Designing a minibinder against tRNA(Ile)-lysidine synthase

The binder covers a largely helical surface of tRNA(Ile)-lysidine synthase from Flavobacteriaceae, where aliphatic and aromatic side chains lie beside a lysine-rich stretch. All structures and outcomes described here come from computation, and none has been measured in the laboratory.

The target sequence, possibly one domain of the enzyme: MVSNLYRIHIDFLKIEIYGFLKHRVVNQSSSFLLKKTDKIVEKPLSLVFENVIAYTSNTAQTIFVDADLLEYPLKIRPWQSGDVFYPIGLNQKKKVSKFFKDEKLSIFEKEDQWLLVSGEKIVWIIGRRADNRFRVTSKTVNILKITLK

The starting binder, 74 residues long: QSLLDKGLDIFKQYKDDLAEYPQLSTKKEQIKFVVEFVNVKYDGDLDDDEMNELVDEVEKKFDEEEAEEEAANQ

Modelled complex:
């Protein structure tokens, strides 16, 4: 038995375009500055900064960096086309756009992605991958633990 | 399909909708928005210069197609 079904046409491309427009047009703030004394951050996302004496492997929610390599104020900003970083564990430069492609992010995930930045260098694609340039090494004296809550 | 073709198709399809936004009041602003969108959606990895070139290419091709349509209606 064949029934007559009316398929509702959902224009997913239109939804993506309008979502993208909202992010570009409505968002007037492009960055948030963090002072060295800022230990708990609630905007644009929840971060906790702790000086620690020991460290473990990084996770999606927690990284450890050499605090003495950071240039303050730190910046939290959206990613931008042309952004590059050195993913921890990879020893080579990668465009953030290429990282998104390799991780198969949706356009909505890309638009919601925040970066932690020191000077002009990406420290962390927040919640995803730390930059190798700020890793803890045997020469590190001051360790900073950064947690996404 | 190239980023140029994707951008042109999307601009042609949505230009009137985009023009309703005051931030996108000109054709160039609408095309720039569309190029930014396709670059992100399709992982184009373009730098600023490549983005500007693509904007110019979309505009040029759109204008050429409009001129051809107008001539054909003469």
């Amino acid at each position: 038995m064949v029934s007559n079904l009316y398929r509702i046409h959902i224009d997913f491309l239109k939804i993506e375009i309008y979502g993208f427009l909202k992010h570009r047009v409505v968002n007037q703030s492009s960055s948030f500055l963090l002072k060295k004394t800022d230990k708990i951050v609630e905007k644009p996302l929840s971060l906790v900064f702790e000086n620690v004496i020991a460290y473990t492997s990084n996770t999606a929610q927690t990284i450890f960096v050499d605090a003495d390599l950071l240039e303050y104020p730190l910046k939290i900003r959206p990613w931008q086309s042309g952004d590059v970083f050195y993913p921890i564990g990879l020893n080579q430069k990668k465009k953030v756009s290429k990282f998104f492609k390799d991780e198969k992010l949706s356009i909505f995930e890309k638009e919601d992605q925040w970066l932690l930045v020191s000077g002009e260098k990406i420290v962390w694609i927040i919640g995803r991958r730390a930059d190798n340039r700020f890793r803890v090494t045997s020469k590190t004296v001051n360790i900073l633990k950064i947690t996404l809550k | 399909q190239s980023l140029l073709d994707k951008g042109l198709d999307i601009f042609k399809q949505y230009k009137d909708d985009l023009a309703e936004y005051p931030q996108l009041s000109t054709k160039k602003e609408q095309i720039k928005f569309v190029v930014e969108f396709v670059n992100v959606k399709y992982d184009g990895d373009l730098d600023d210069d490549e983005m500007n070139e693509l904007v110019d290419e979309v505009e040029k091709k759109f204008d050429e197609e409009e001129a051809e349509e107008e001539a054909a209606n003469q």

Edits always refer to the binder. Each variant is built on and compared with the baseline, the best design so far.

The first variant, p.Tyr14Glu, is predicted to bind far more weakly. In the binder's first helix, Tyr14 hydrogen-bonds to target Asp11 and rests against Leu13, Lys14 and Ile17. Glutamate removes the ring and brings a negative charge near Asp11, either of which could hurt. The variant has no reliable modelled pose, so its own contacts are unknown.

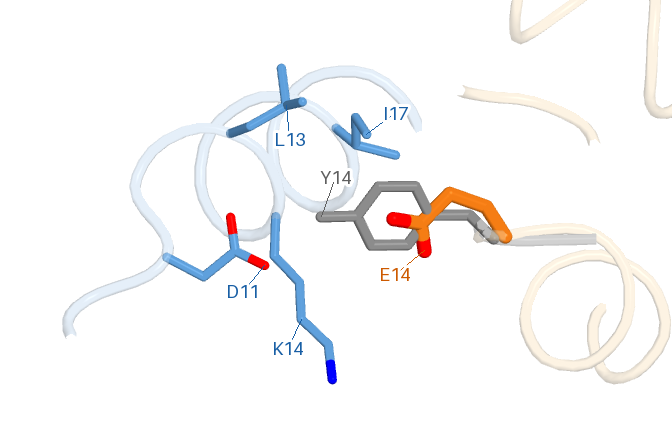
Binder p.Tyr14Glu overlaid on the baseline pose near target Asp11, Leu13, Lys14 and Ile17, with the old side chain gray, the new one orange and target residues blue. Throughout, dashed lines are the polar contacts of just the one model drawn; a bond that most other predictions lack is treated as absent in the text.

Together, p.Tyr14His, p.Phe37Ala and p.Asp43Glu score far below the baseline. Phe37, in the binder's second helix, lies against target Leu13, Glu16, Ile17, Phe20 and Ile107, while the loop residue Asp43 forms a salt bridge with target Lys110. Alanine would leave a hydrophobic gap, but with no trustworthy pose and simultaneous edits, the blame cannot be assigned.

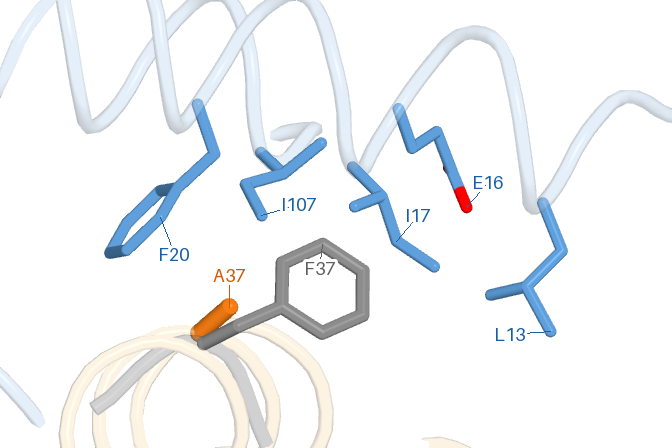
Binder p.Phe37Ala overlaid on the baseline pose, with target Leu13, Ile17, Phe20 and Ile107.

The single edit p.Asp45Asn is predicted to diminish binding sharply. Binder Asp45, in a loop, makes a salt bridge with target Lys95 and a hydrogen bond with Ser97. Asparagine keeps the shape but drops the charge, and the complex becomes uncertain. The lost bridge may matter here, though that does not show that only an acid can serve.

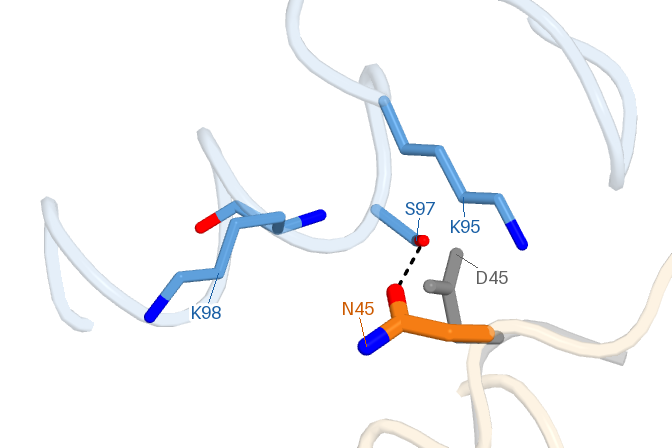
Binder p.Asp45Asn beside target Lys95, Ser97 and Lys98.

A variant with p.Tyr14Arg, p.Phe33Gly and p.Leu54Lys is predicted to bind more weakly. Binder Phe33, in the second helix, covers target Ile17, Phe20 and Leu21, whereas Leu54, in the third, has no steady target contact. No dependable pose emerges. Losing both rings is a plausible cause, and glycine may also loosen the helix.

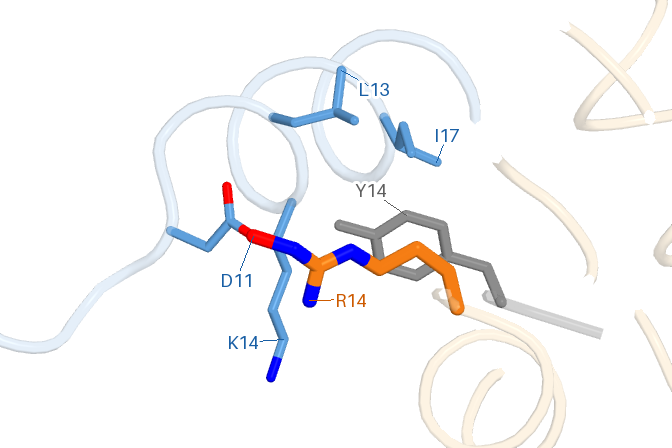
Binder p.Tyr14Arg with target Asp11, Leu13, Lys14 and Ile17.

With p.Tyr21Phe, p.Val40Thr and p.Leu46Ile, predicted binding is essentially unchanged. In a binder loop, Phe21 keeps the tyrosine's contact with target Leu21 and adds Tyr18. Thr40, in the second helix, loses valine's contact with target Trp79 but retains Phe20, Ile107 and a backbone hydrogen bond to Lys110. Binder Ile46 preserves a backbone bond to target Ser81. Similar shapes seem to be tolerated, but the edits are not kept.

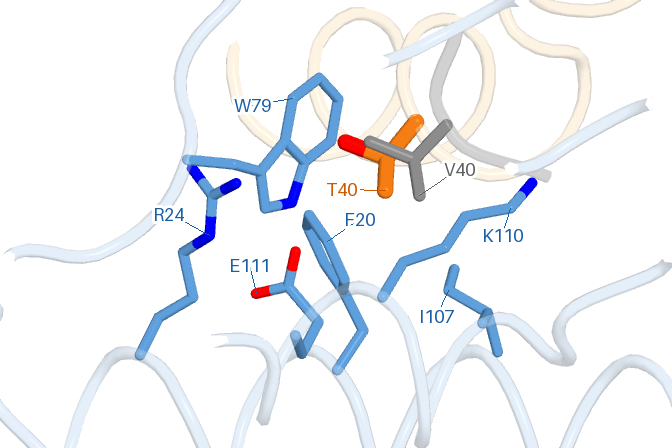
Binder p.Val40Thr among target Phe20, Trp79, Ile107 and Lys110.

Combining p.Gln13Glu, p.Tyr14Arg and p.Phe37Met is predicted to weaken binding greatly. Binder Gln13, in the first helix, only grazes target Asp11, which glutamate might repel. Methionine is hydrophobic but lacks the flat face of Phe37, and arginine replaces another ring. The binder cannot be placed with confidence, so these remain inferences.

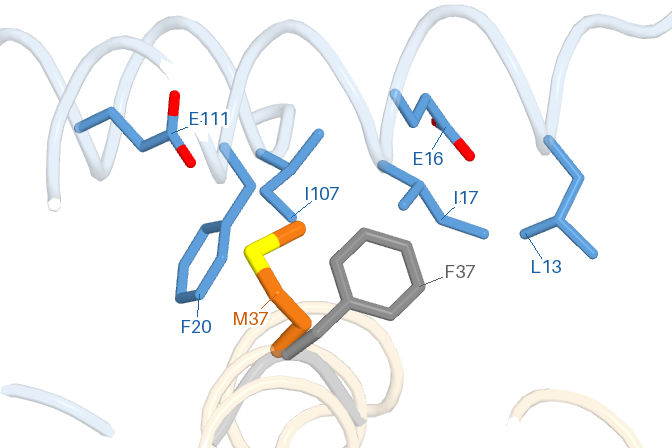
Binder p.Phe37Met overlaid on the baseline pose, with target Leu13, Ile17, Phe20 and Ile107.

The set p.Gln13Arg, p.Tyr14Trp and p.Phe37Lys scores far below the baseline. Lysine would put a charge in the mostly nonpolar site around target Ile17 and Phe20, and tryptophan needs more room than tyrosine. Without a reliable pose, neither effect can be separated from that of binder Arg13.

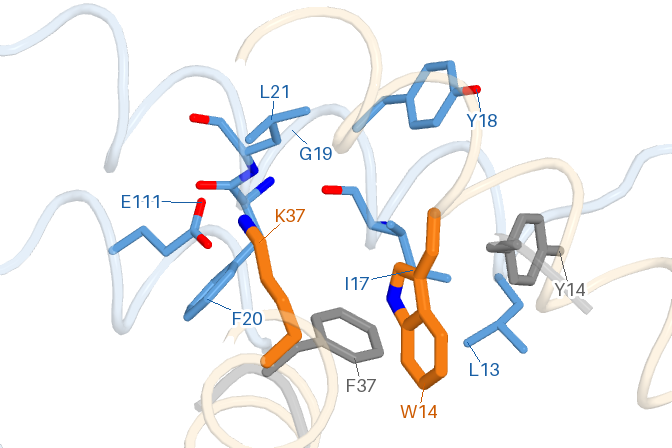
Binder p.Phe37Lys and p.Tyr14Trp overlaid on the baseline pose near target Leu13, Ile17 and Phe20.

On its own, p.Phe37Tyr is predicted to bind much more weakly. Adding just a hydroxyl leaves the complex without a convincing pose. The site formed by target Leu13, Glu16, Ile17, Phe20 and Ile107 probably lacks either the room or a suitable partner for it. Burying a polar group is costly unless a hydrogen bond replaces the water it loses.

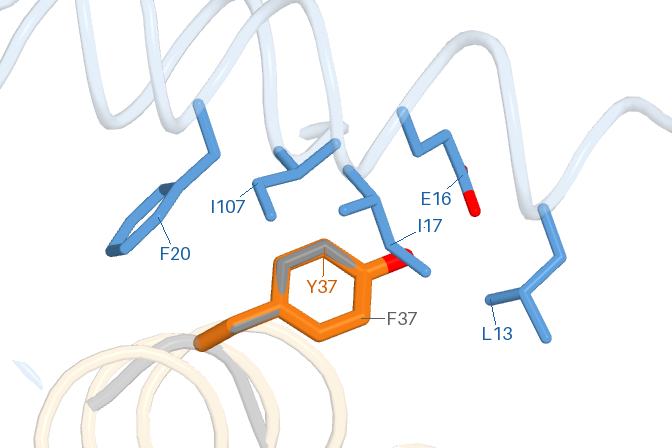
Binder p.Phe37Tyr overlaid on the baseline pose, with target Leu13, Glu16, Ile17, Phe20 and Ile107.

The edits p.Gln23Met, p.Val40Tyr and p.Lys41Glu are predicted to diminish binding severely. The binder's loop residue Gln23 touches target Val25, and Lys41, in the second helix, pairs with target Glu16. Glutamate would turn that attraction into repulsion, while tyrosine could crowd the space valine fills. The pose is too uncertain to tell which matters more.

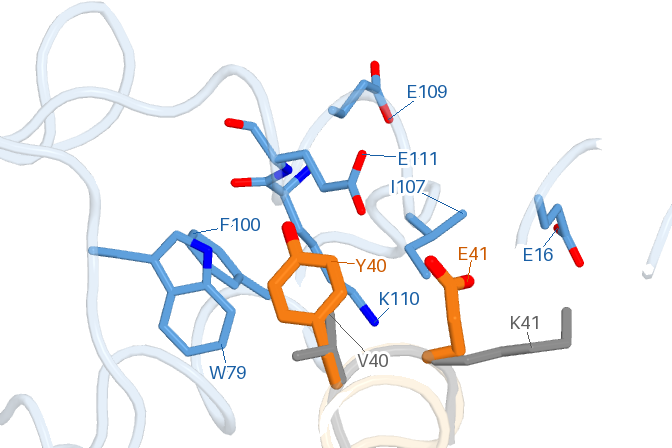
Binder p.Val40Tyr and p.Lys41Glu overlaid on the baseline pose near target Glu16, Trp79, Ile107 and Lys110.

A variant carrying p.Ile10Leu, p.Phe33Trp and p.Leu46Tyr scores far below the baseline. Binder Ile10, in the first helix, touches target Leu13, and the other edits enlarge side chains near target Phe20 and Ser81, respectively. No reliable pose results. Shape may be the problem, since hydrophobic residues are not freely interchangeable.

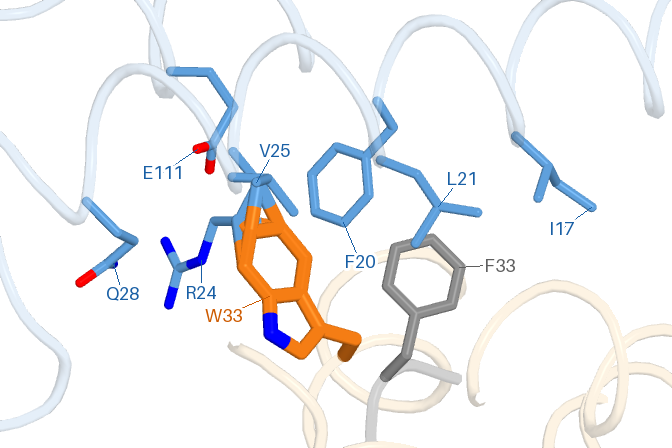
Binder p.Phe33Trp near target Ile17, Phe20, Leu21 and Val25.

Joining p.Tyr14Asp, p.Phe37Leu and p.Val40Leu gives a design predicted to bind far more weakly. Aspartate brings like charge toward target Asp11, and the leucines reshape the binder's face against target Phe20 and Ile107. The model cannot settle on a pose, and no single cause is isolated.

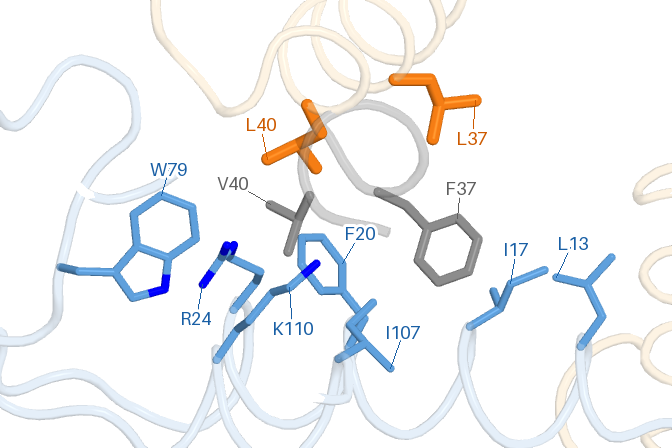
Binder p.Phe37Leu and p.Val40Leu overlaid on the baseline pose, with target Ile17, Phe20, Trp79 and Ile107.

Alone, p.Asp45His is predicted to diminish binding. Like asparagine, histidine cannot reproduce the salt bridge to target Lys95, and the pose is again uncertain. These polar replacements may give up an interaction without supplying a useful alternative.

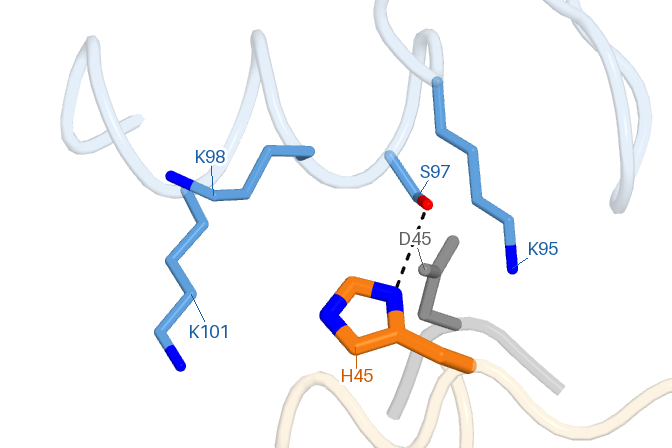
Binder p.Asp45His beside target Lys95, Ser97, Lys98 and Lys101.

The combination of p.Tyr21His, p.Asp43Asn and p.Asp45His scores far below the baseline, a larger drop than with p.Asp45His alone. The binder loses the acids that pair with target Lys110 and Lys95, and a more polar ring replaces the tyrosine next to target Leu21. Either added edit could deepen the loss, and there is no dependable pose to decide.

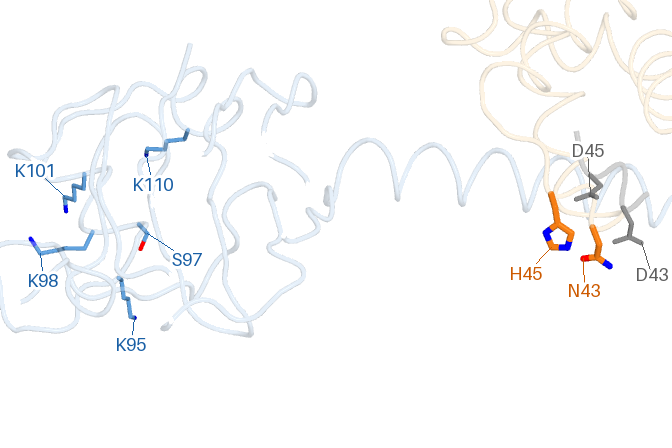
Binder p.Asp45His and p.Asp43Asn near target Lys95, Lys101 and Lys110.

The edit p.Gln13Asn is predicted to boost binding. Glutamine only brushes target Asp11, and the shorter asparagine has no steady target contact, so local contacts do not explain the gain. Elsewhere, binder Tyr21 gains target Val26, and binder Leu24 and Phe33 gain target Val25, perhaps through a small shift in seating. This variant becomes the baseline.

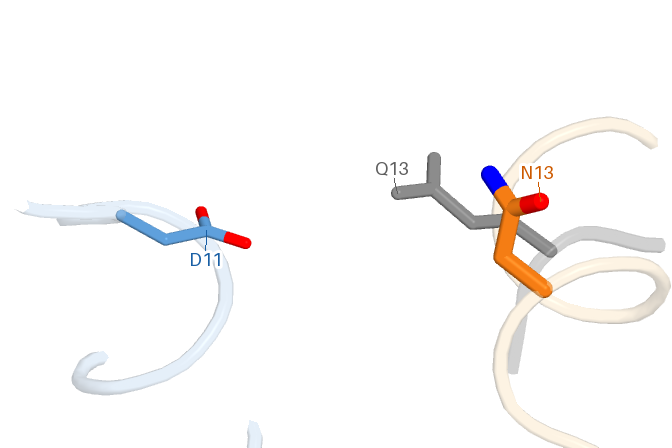
Binder p.Gln13Asn near target Asp11.

With p.Gln23Val, p.Leu24Met and p.Asp43Ile, the binder is predicted to bind far more weakly. The first two edits alter loop residues resting on target Val25. The third removes the acid that touches target Lys101 and bridges to Lys110. That lost bridge is a reasonable suspect, although the uncertain pose cannot confirm it.

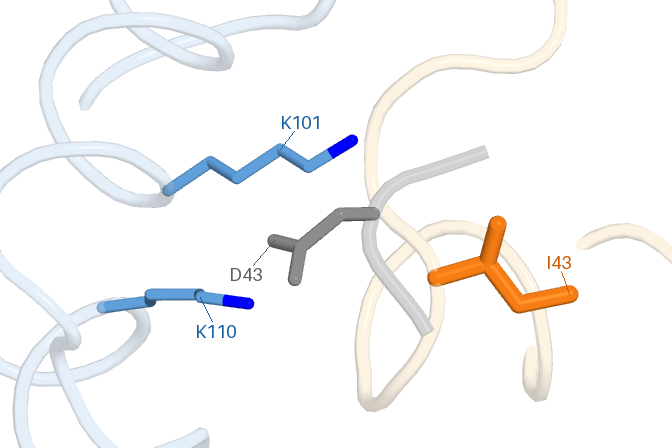
Binder p.Asp43Ile overlaid on the baseline pose, with target Lys101 and Lys110.

Making p.Asp17Thr leaves the design scoring level with the baseline. In the binder's first helix, a hydrogen bond to target Tyr18 gives way to packing against that residue, and binder Leu18 gains target Leu21. The exchange appears even, and the baseline stays.

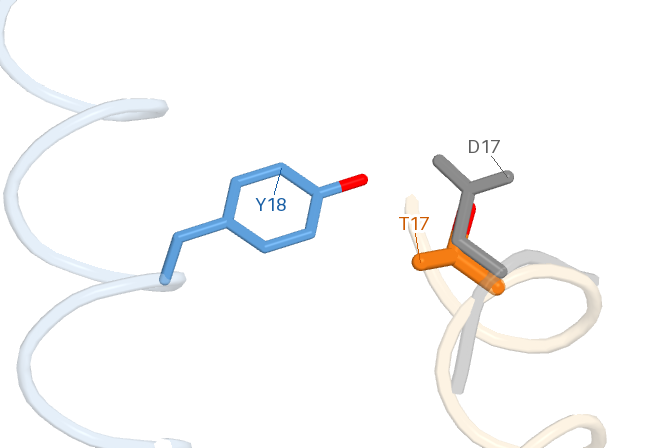
Binder p.Asp17Thr beside target Tyr18.

Together, p.Tyr14Phe, p.Asp17Thr and p.Gly44Ala are predicted to bind more tightly. Binder Phe14 gives up the hydrogen bond to target Asp11, keeps Lys14 and Ile17, and picks up Leu13. Binder Thr17 again lies against target Tyr18, and the loop residue Ala44 has no steady target contact. Binder Asp9 and Asn13 gain hydrogen bonds to target Tyr6, and Asn13 also touches target Ile10. A six-membered ring at binder position 14 seems to matter more than its hydroxyl, but the gain belongs to the set, and all three edits are kept.

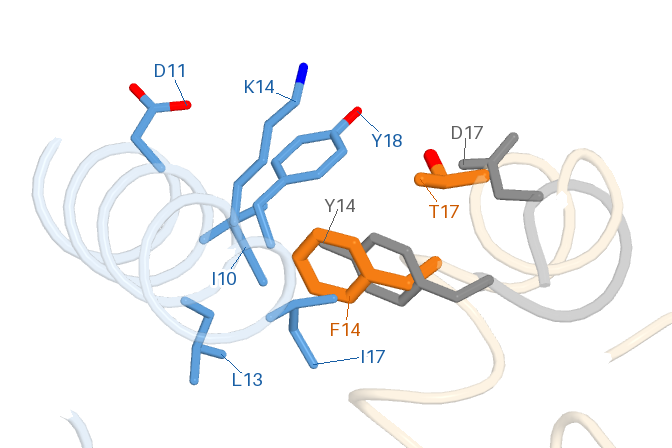
Binder p.Tyr14Phe and p.Asp17Thr with target Asp11, Leu13, Lys14, Ile17 and Tyr18.

The variant with p.Lys41Arg, p.Asp45Ile and p.Lys61Arg scores above the baseline. Binder Arg41 keeps the salt bridge to target Glu16 and trades contact with Leu13 for Ile107. Binder Ile45 gives up the bridge to target Lys95 and instead rests on Ser97 and Lys98, whose long side chain offers nonpolar surface. Binder Arg61, in the third helix, makes no steady contact, while Phe14 gains target Ile10. Packing may compensate for the lost charge in a way asparagine and histidine do not, although the baseline differs and no edit is isolated. All three are carried forward.

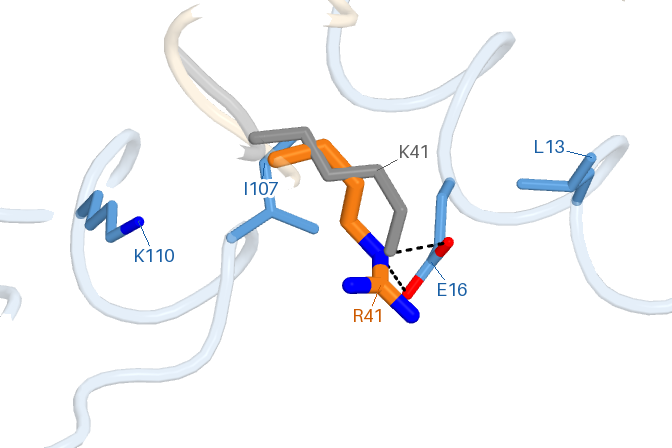
Binder p.Lys41Arg among target Leu13, Glu16, Ile107 and Lys110.

This design is the best overall. It has a confidently modelled interface and is predicted to bind far more tightly than the start, carrying p.Gln13Asn, p.Tyr14Phe, p.Asp17Thr, p.Lys41Arg, p.Gly44Ala, p.Asp45Ile and p.Lys61Arg.

Its sequence: QSLLDKGLDIFKNFKDTLAEYPQLSTKKEQIKFVVEFVNVRYDAILDDDEMNELVDEVEKRFDEEEAEEEAANQ

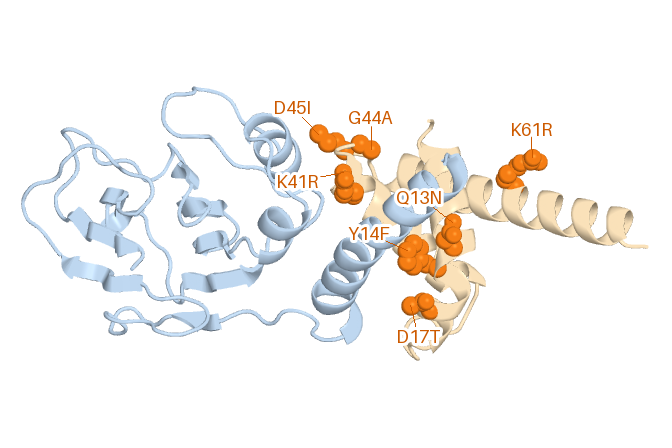
The whole final complex, with the target pale blue, the binder pale orange and side chains that differ from the start as orange spheres.

For this target, the predictions favor a closely fitted hydrophobic face over target Leu13, Ile17, Phe20, Leu21 and Ile107. Binder phenylalanines at 14, 33 and 37 carry that face, alongside a compact, branched residue at 40, either valine or threonine. Position 37 looks especially strict, since even tyrosine is disfavored. Position 14 accepts tyrosine or phenylalanine, and position 21 tolerates the same pair.

Around this core, the predictions favor a positive side chain at binder position 41 facing target Glu16, aspartate at 43 facing target Lys110, and asparagine at 13. Binder position 45 can offer aspartate to target Lys95 or, in the final context, isoleucine to Ser97 and Lys98. The clearest things to avoid in the binder are glutamate at 14, tyrosine at 37, and asparagine or histidine at 45. Resizing residues 33, 37 or 40 and reversing the charge at 41 also look unfavorable, though that evidence comes only from combined edits.